# Reading a nanobody's interface with a STAS domain

The starting design is a 117-residue nanobody that sits across two helices and their adjoining loops on the target, a STAS domain-containing protein from Cellulosimicrobium. Every structure and binding effect here is a computational prediction, not a measurement.

Target sequence: MAHESTPAAHPTDPLHGGLHATADTWELWGEVDYAVVQAAKHRVGTTGGPLHIDASRVTFLDSAGIGLLLIAAGAPAPPTILGCSDYVRDALALAGATDLFLWSTAP

Starting binder: QLQLVESGGGLVQAGGSLRLSCTASGSSNIMGWFRQGPGKEREFVASIVFEFDVKYYVDSVKGRFTISRDNAKNTLYLQMNSLKSEDTAVYYCAANEGYVIRLADHWGKGTRVTVSS

Modelled complex:
């Protein structure tokens, strides 16, 4: 199942965005909106929250996408955002949530 | 003010099971369990974010403990199976007004769990 290291904007992707959750990482890409969040909800509920969030390929984030990141902030230690666009950083700042995360450049 | 009342602690043989309950006087976005063993610092055990029931566990309890809730009763549960002597602790229910259990601002008084070999 680890075959999806491609850029987020995939021509055949029905949602133009997505979430891949491993045991310790949420990888987000494209437009993370209500449809993407709802499609991911069972998966995030069963795998648990992340230690790391890679948002480097996120191009859009609405209130549903911000809500998903707030759920990740429920972790017992602050999750680390490994990378993100200005859109993600600005959206979290507008929501007053910047301090809920640790911030890193992508490894 | 949100109040949390734990119950269900007791003495149990190693390998046994207990279920802890925590009744909340109001609603919260996240609740969890912490524990403090003899001579140890209080440590995180498990939490649940109520939206989508996203659950977190410390590694030492994964597969043995299950956190759950009853929405109608504002009650949080911790099912503890395959108990070990190192699980002996006072277990505390905790809540946070936001989404951040590590910043818990409401605590119960605790319920004692003793696991004998």

Numbering runs sequentially along each chain, without an antibody scheme. In and around the binder's second binding loop, CDR2, Val49, Phe52 and Val54 gather about target Ile71, while Tyr56 lies against the target's Gly74 to Pro76 stretch. In CDR3, binder Tyr99 and Val100 meet target Leu70 and Leu100 respectively, and binder Arg102 hydrogen-bonds to the target backbone.

## The CDR1 and CDR3 loops

What does Val100Ile, in CDR3, do to complex formation? It is predicted to leave it about the same. The longer side chain keeps target Leu100 and reaches target Ala73, but binder Tyr99 loses its contact with target Leu70. Gain and loss may cancel, and the starting design remains the current lead.

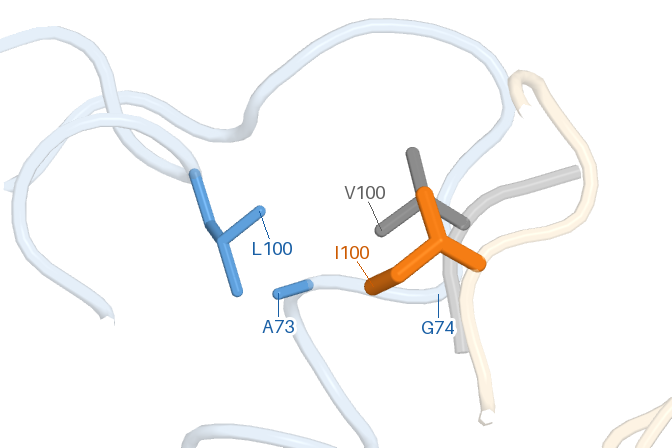
Val100Ile, with the old side chain in gray, the new one in orange, and target Ala73, Gly74 and Leu100 in blue. Throughout, dashed lines are the polar contacts of just the one model drawn; the text goes by what most predictions agree on, which may be fewer bonds.

Is Ser28Gly, in CDR1, favourable or unfavourable for binding? Neither; the prediction looks neutral. Glycine removes a small polar side chain and allows more backbone freedom, but neither residue has a lasting contact with the target. The edit is not kept.

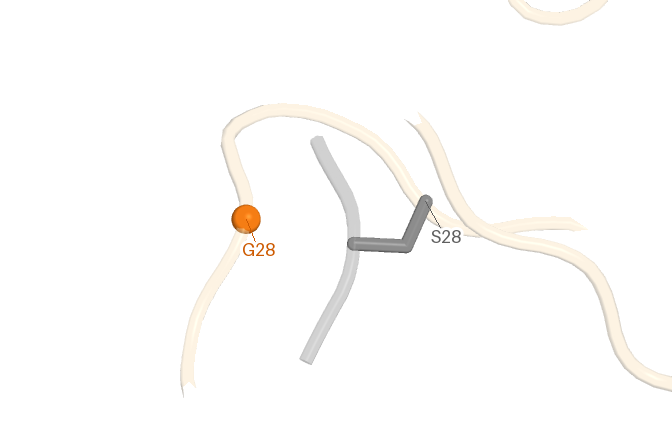
Ser28Gly, with no target residue near enough to draw.

Is binding lower or higher after Asp105Arg, near the end of CDR3? Predicted binding is higher, and this design becomes the current lead. Neither side chain steadily touches the target, and binder Arg102 actually loses its hydrogen bond to the backbone of target Ala73. The contacts do not explain the gain, though a positive charge might suit this acidic target at a distance.

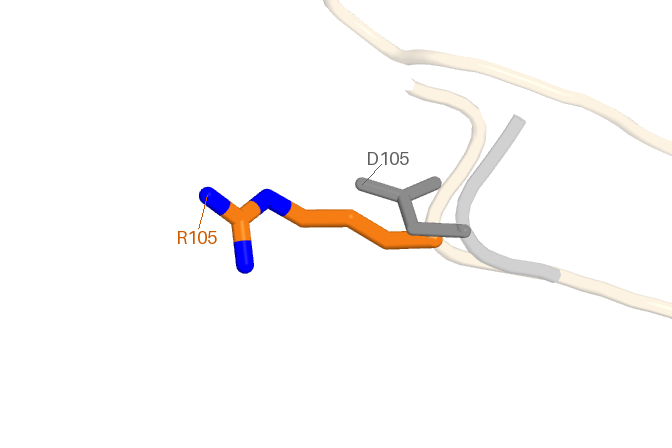
Asp105Arg, with no target residue within drawing range.

Does Asn29Ala/Val100Ile/Leu103Asp, spanning CDR1 and CDR3, favour or disfavour binding? It favours modelled binding, and all three edits join Arg105 in the current lead. Binder positions 29 and 103 make no stable target contact before or after, while Ile100 again adds target Ala73. Val100Ile alone was neutral in the starting design, and we cannot assign this gain to any single edit.

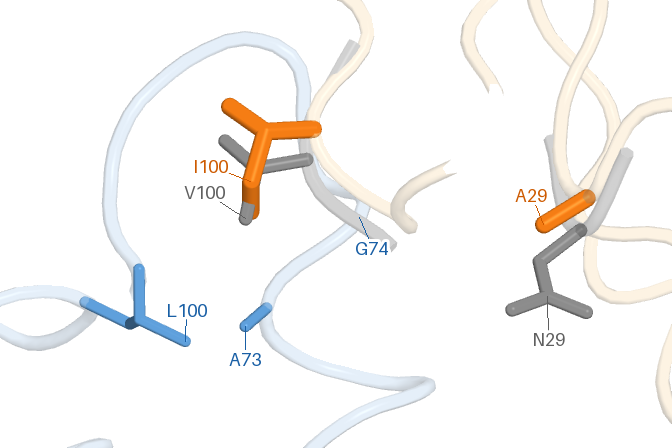
Val100Ile and Asn29Ala, shown with target Ala73, Gly74 and Leu100.

## CDR2 and its neighbours on the target helices

What happens to binding in the Asp53Gly design? It is expected to go down, so Asp53 stays. Both residues only graze target Gly45, while elsewhere binder Arg102 loses contact with target Ala77. Glycine may loosen CDR2, but the local contacts offer little explanation.

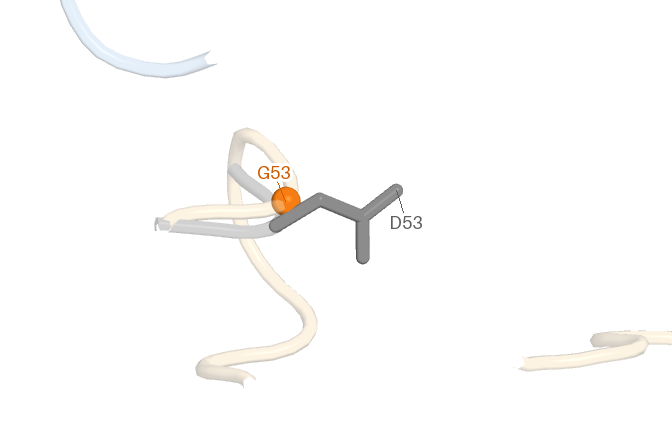
Asp53Gly, with no target residue close enough to appear.

How does Glu51Tyr, also in CDR2, affect complex formation? It is predicted to disfavour it strongly, and the edit is dropped. Tyrosine rests against target Ile71 as glutamate does, yet binder Ile30 loses target Gly74, and binder Arg102 loses target Pro76 and Ala77. Accommodating the bulky ring may disturb how the other loops sit.

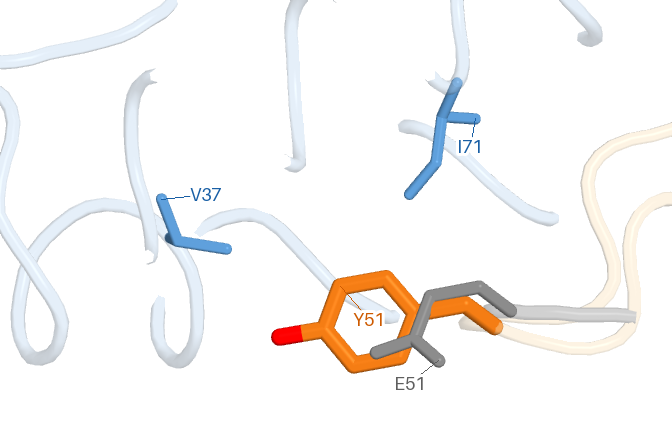
Glu51Tyr beside target Val37 and Ile71.

Would you call Val54Tyr favourable or unfavourable? It is computed to be very unfavourable for binding. In the current lead, this CDR2 valine nestles against target Val44 and Ile71, bridging the two helices. With tyrosine, the binder cannot be placed reliably, which suggests too little room for an aromatic ring. Val54 stays.

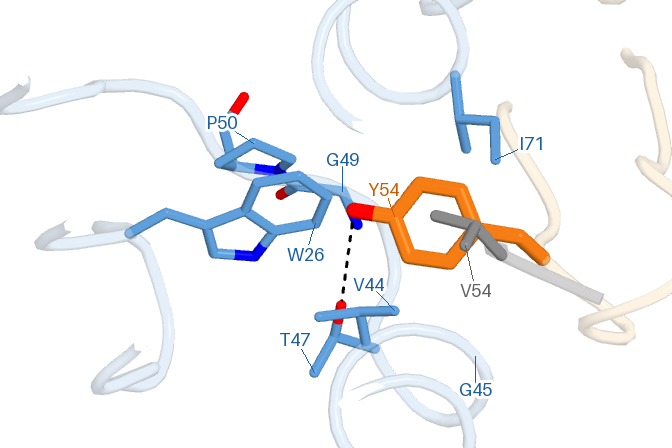
Val54Tyr among target residues including Trp26, Val44, Pro50 and Ile71.

Is binding higher or lower after Ile30Thr/Val54Ala/Tyr99Ala, one edit in each loop? It is predicted to be far lower, and the combination is set aside. In the current lead, binder Ile30 meets target Gly74, binder Val54 meets target Val44 and Ile71, and binder Tyr99 meets target Leu70. Shrinking all three removes nonpolar surface and leaves no trustworthy model of the complex. This design alone cannot tell us which loss matters.

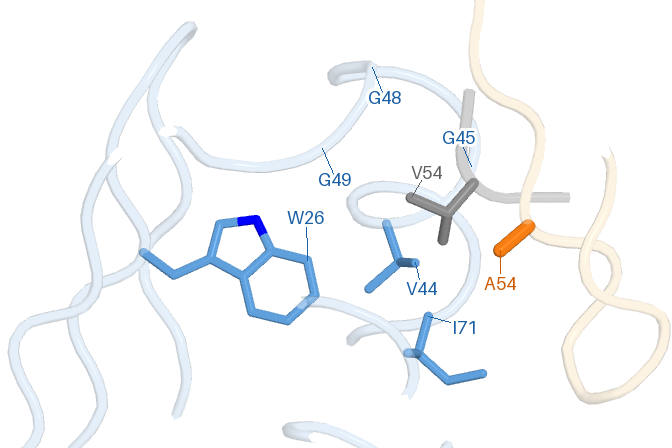
Val54Ala from the triple edit, with target residues including Trp26, Val44 and Ile71.

Does Phe52Tyr, in CDR2, help or hinder binding? In the prediction it does neither, so Phe52 stays. The ring still lies against target Val37, Lys41 and Ile71, and the added hydroxyl hydrogen-bonds to target Gln38, but contact with target Val44 disappears. A new hydrogen bond need not be a net gain, since both partners must give up bonds to water.

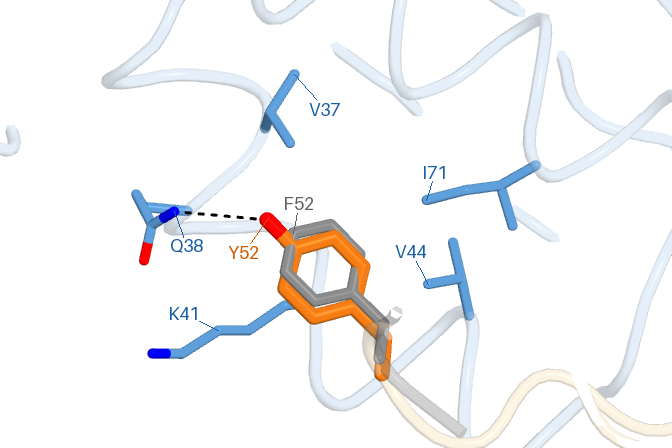
Phe52Tyr with target Val37, Gln38, Lys41, Val44 and Ile71.

## Around the target's Gly74 to Pro76 stretch

Where does binding go with Tyr56Asn, just beyond CDR2? It is expected to fall, and the edit is not kept. Tyrosine spreads over target Gly49, Gly74, Ala75 and Pro76 and hydrogen-bonds to the backbone of target Ile71 and Ala72. Asparagine keeps target Ala75 and Pro76 and bonds instead to the backbone of target Gly49, while binder Arg102 loses target Pro76. The short amide apparently lacks the ring's breadth and reach.

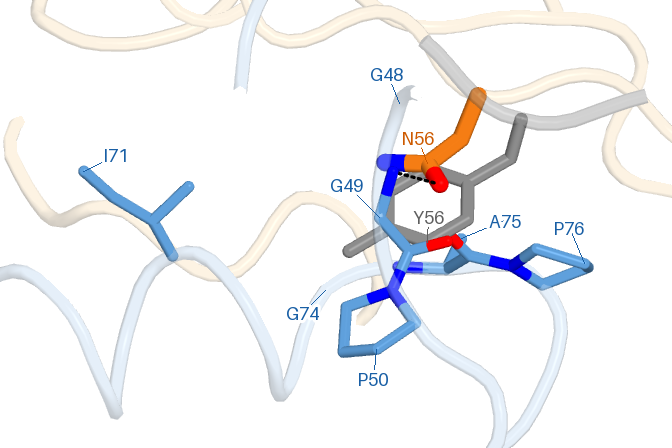
Tyr56Asn with target residues including Gly49, Ile71, Ala75 and Pro76.

What would you predict for complex formation after Ile101Thr, in CDR3? It is computed to be disfavoured, so Ile101 stays. Isoleucine only brushes target Gly74 and Pro76; threonine makes no lasting contact, and the binder shifts. New contacts appear, including a hydrogen bond from binder Ser47 to the backbone of target Gly74. However, binder Glu51 loses target Ile71, binder Phe52 loses target Val44, and the backbone hydrogen bond between binder Lys55 and target Gly49 breaks. Ile101 may therefore help set the binder's orientation.

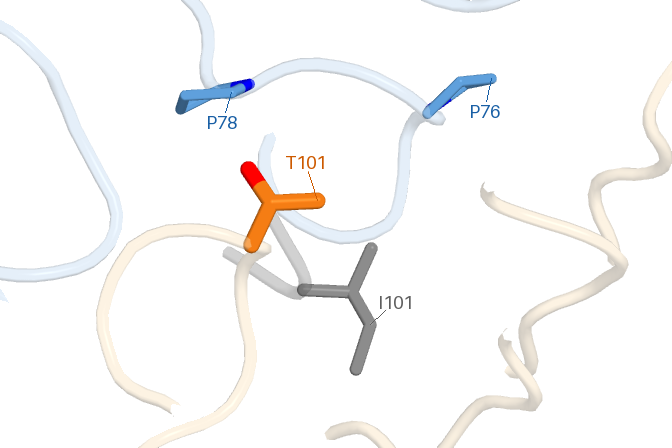
Ile101Thr near target Pro76 and Pro78, with the old binder laid onto the new pose.

Is Ile30Thr on its own favourable or unfavourable? It is favourable for predicted binding and enters the current lead. Isoleucine touches target Gly74, whereas threonine has no persistent partner, so the contacts do not account for the gain. Perhaps a smaller, polar residue suits this CDR1 edge of the interface. An edit from a poor combination can still be useful alone.

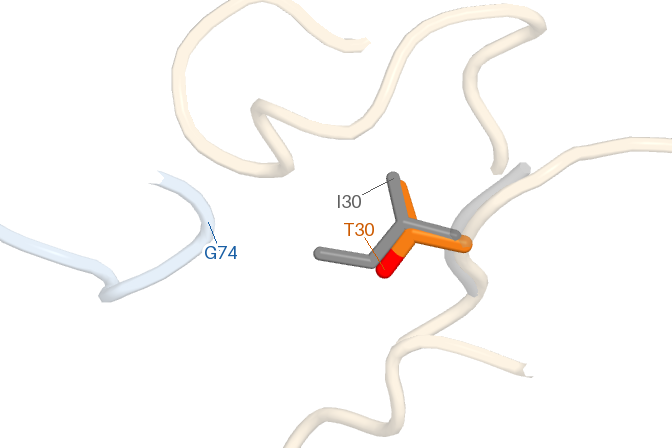
Ile30Thr beside target Gly74.

## The patch around target Ile71 and its rim

Is binding lower or higher with Val54Ala as the only new edit? Modelled binding is much lower, and valine is retained. Alanine loses target Val44 and only skims target Gly45 and Ile71. Binder Tyr56 gains target Gly48 but loses its bond to target Ala72, and binder Glu51 and Lys55 lose contacts too. With both alanine and tyrosine faring badly, the site seems to need a close match in size. This edit could also explain much of the earlier triple edit's loss.

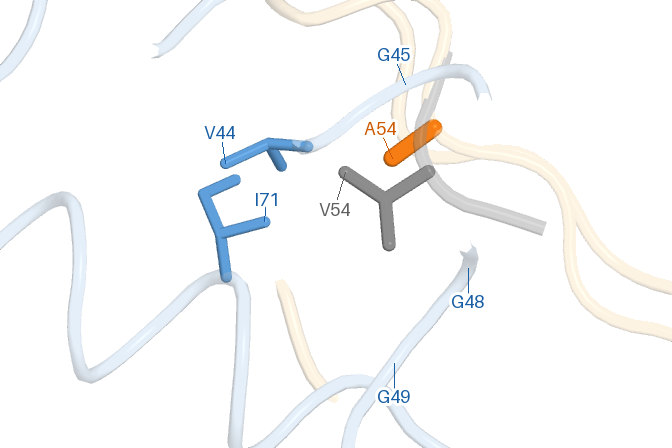
Val54Ala with target Val44, Gly45, Gly48, Gly49 and Ile71.

Does Val49Ile, early in CDR2, favour or disfavour binding? It is predicted to disfavour it sharply, so Val49 stays. Either residue touches target Ile71, but the surroundings change: binder Val54 gains target Gly48, while binder Glu51, Lys55 and Arg102 lose target Ile71, Gly49 and Pro78 respectively. One extra carbon may be enough to crowd a tight fit.

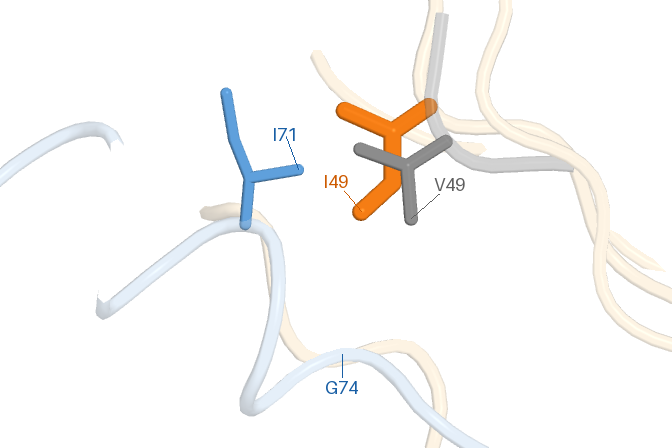
Val49Ile next to target Ile71 and Gly74.

What happens to binding in the Tyr56Val design? It is expected to drop steeply, leaving the current lead unchanged. Tyrosine covers parts of two target loops and bonds to the backbone of target Ile71 and Ala72; with valine, no dependable arrangement of the complex emerges. Together with the asparagine result, this suggests that neither a small polar nor a small nonpolar side chain can replace the hydroxyl-tipped ring.

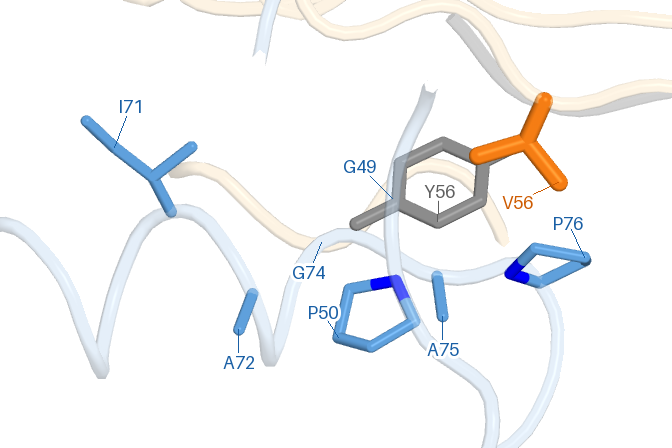
Tyr56Val laid onto the earlier design's pose, with target residues including Gly49, Ile71, Ala72 and Pro76.

How does complex formation respond to Phe50Leu, in CDR2? It is predicted to be favoured, and this design becomes the current lead. Neither residue steadily touches the target. Next door, however, binder Glu51 leaves target Ile71 and forms a salt bridge with target Lys41. Binder Tyr99 also gains target Gly67, while binder Lys55 and Arg102 lose target Gly49 and Pro78 respectively. The benefit is probably indirect, through the way the loop settles.

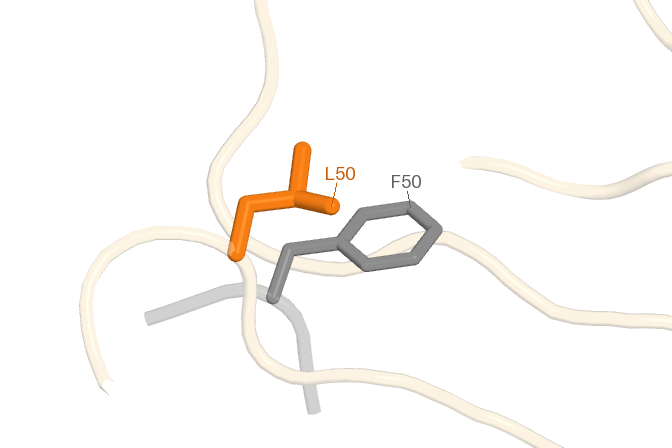
Phe50Leu, with no target residue near enough to show.

Is Ile100Thr, in CDR3, favourable or unfavourable for binding? The prediction is strongly unfavourable, and Ile100 stays. Isoleucine rests on target Ala73, whereas threonine only grazes target Ala73, Gly74 and Leu100. The contact changes that accompanied Phe50Leu all reverse, including the salt bridge. Since similarly sized valine was tolerated earlier, threonine's polarity is a plausible cause.

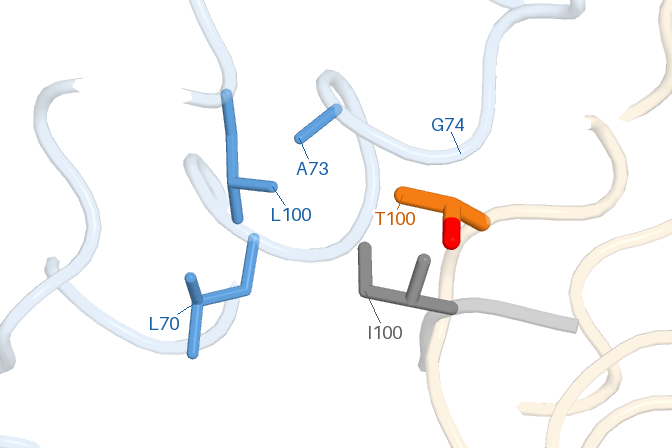
Ile100Thr with target Leu70, Ala73, Gly74 and Leu100.

With Thr30 and Leu50 now in the binder, is binding lower or higher after Glu51Tyr? Computed binding is far lower, so Glu51 stays. Tyrosine still touches target Lys41 and adds a hydrogen bond to target Gln38, but it cannot form the salt bridge. That cannot be the whole explanation, because this edit also fared badly before the bridge existed. Added bulk or lost charge could matter in both settings.

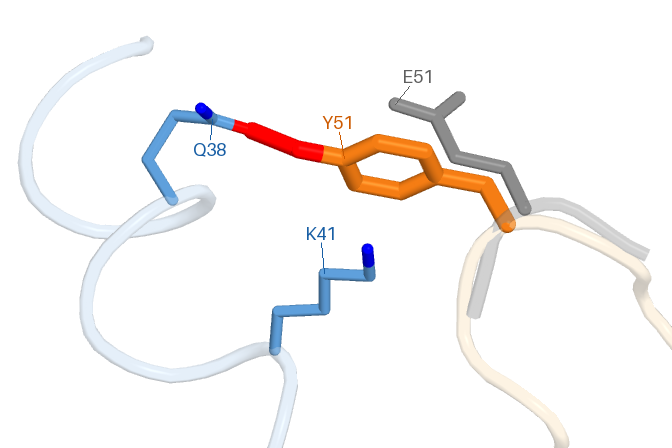
Glu51Tyr beside target Gln38 and Lys41.

## The whole interface

The best design overall carries Asn29Ala/Ile30Thr/Phe50Leu/Val100Ile/Leu103Asp/Asp105Arg. It is predicted to bind far better than the starting design, and its interface is modelled with confidence.

Final binder: QLQLVESGGGLVQAGGSLRLSCTASGSSATMGWFRQGPGKEREFVASIVLEFDVKYYVDSVKGRFTISRDNAKNTLYLQMNSLKSEDTAVYYCAANEGYIIRDARHWGKGTRVTVSS

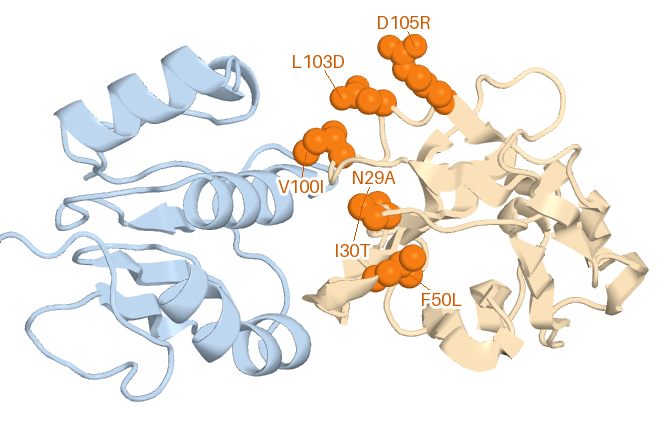
The final complex, with the target in pale blue, the binder in pale orange and the side chains that differ from the start as orange spheres.

So what does this target want? The predictions favour a closely fitted nonpolar cluster around target Ile71, with valines at binder positions 49 and 54 and an aromatic ring, phenylalanine or tyrosine, at 52. They favour tyrosine at binder position 56, to cover the target's loops and reach its backbone, glutamate at 51 near target Lys41, and nonpolar residues at binder positions 100 and 101. Binder Phe44, Tyr99 and Arg102 also make contacts, though no single edit tests their importance.

The predictions argue against enlarging binder Val49, resizing Val54, shortening Tyr56, or placing tyrosine at 51, glycine at 53 or threonine at 100 or 101. The single edits they reward, Ile30Thr, Phe50Leu and Asp105Arg, all introduce residues without lasting target contacts. They thus favour preserving the central fit while adjusting the residues around it.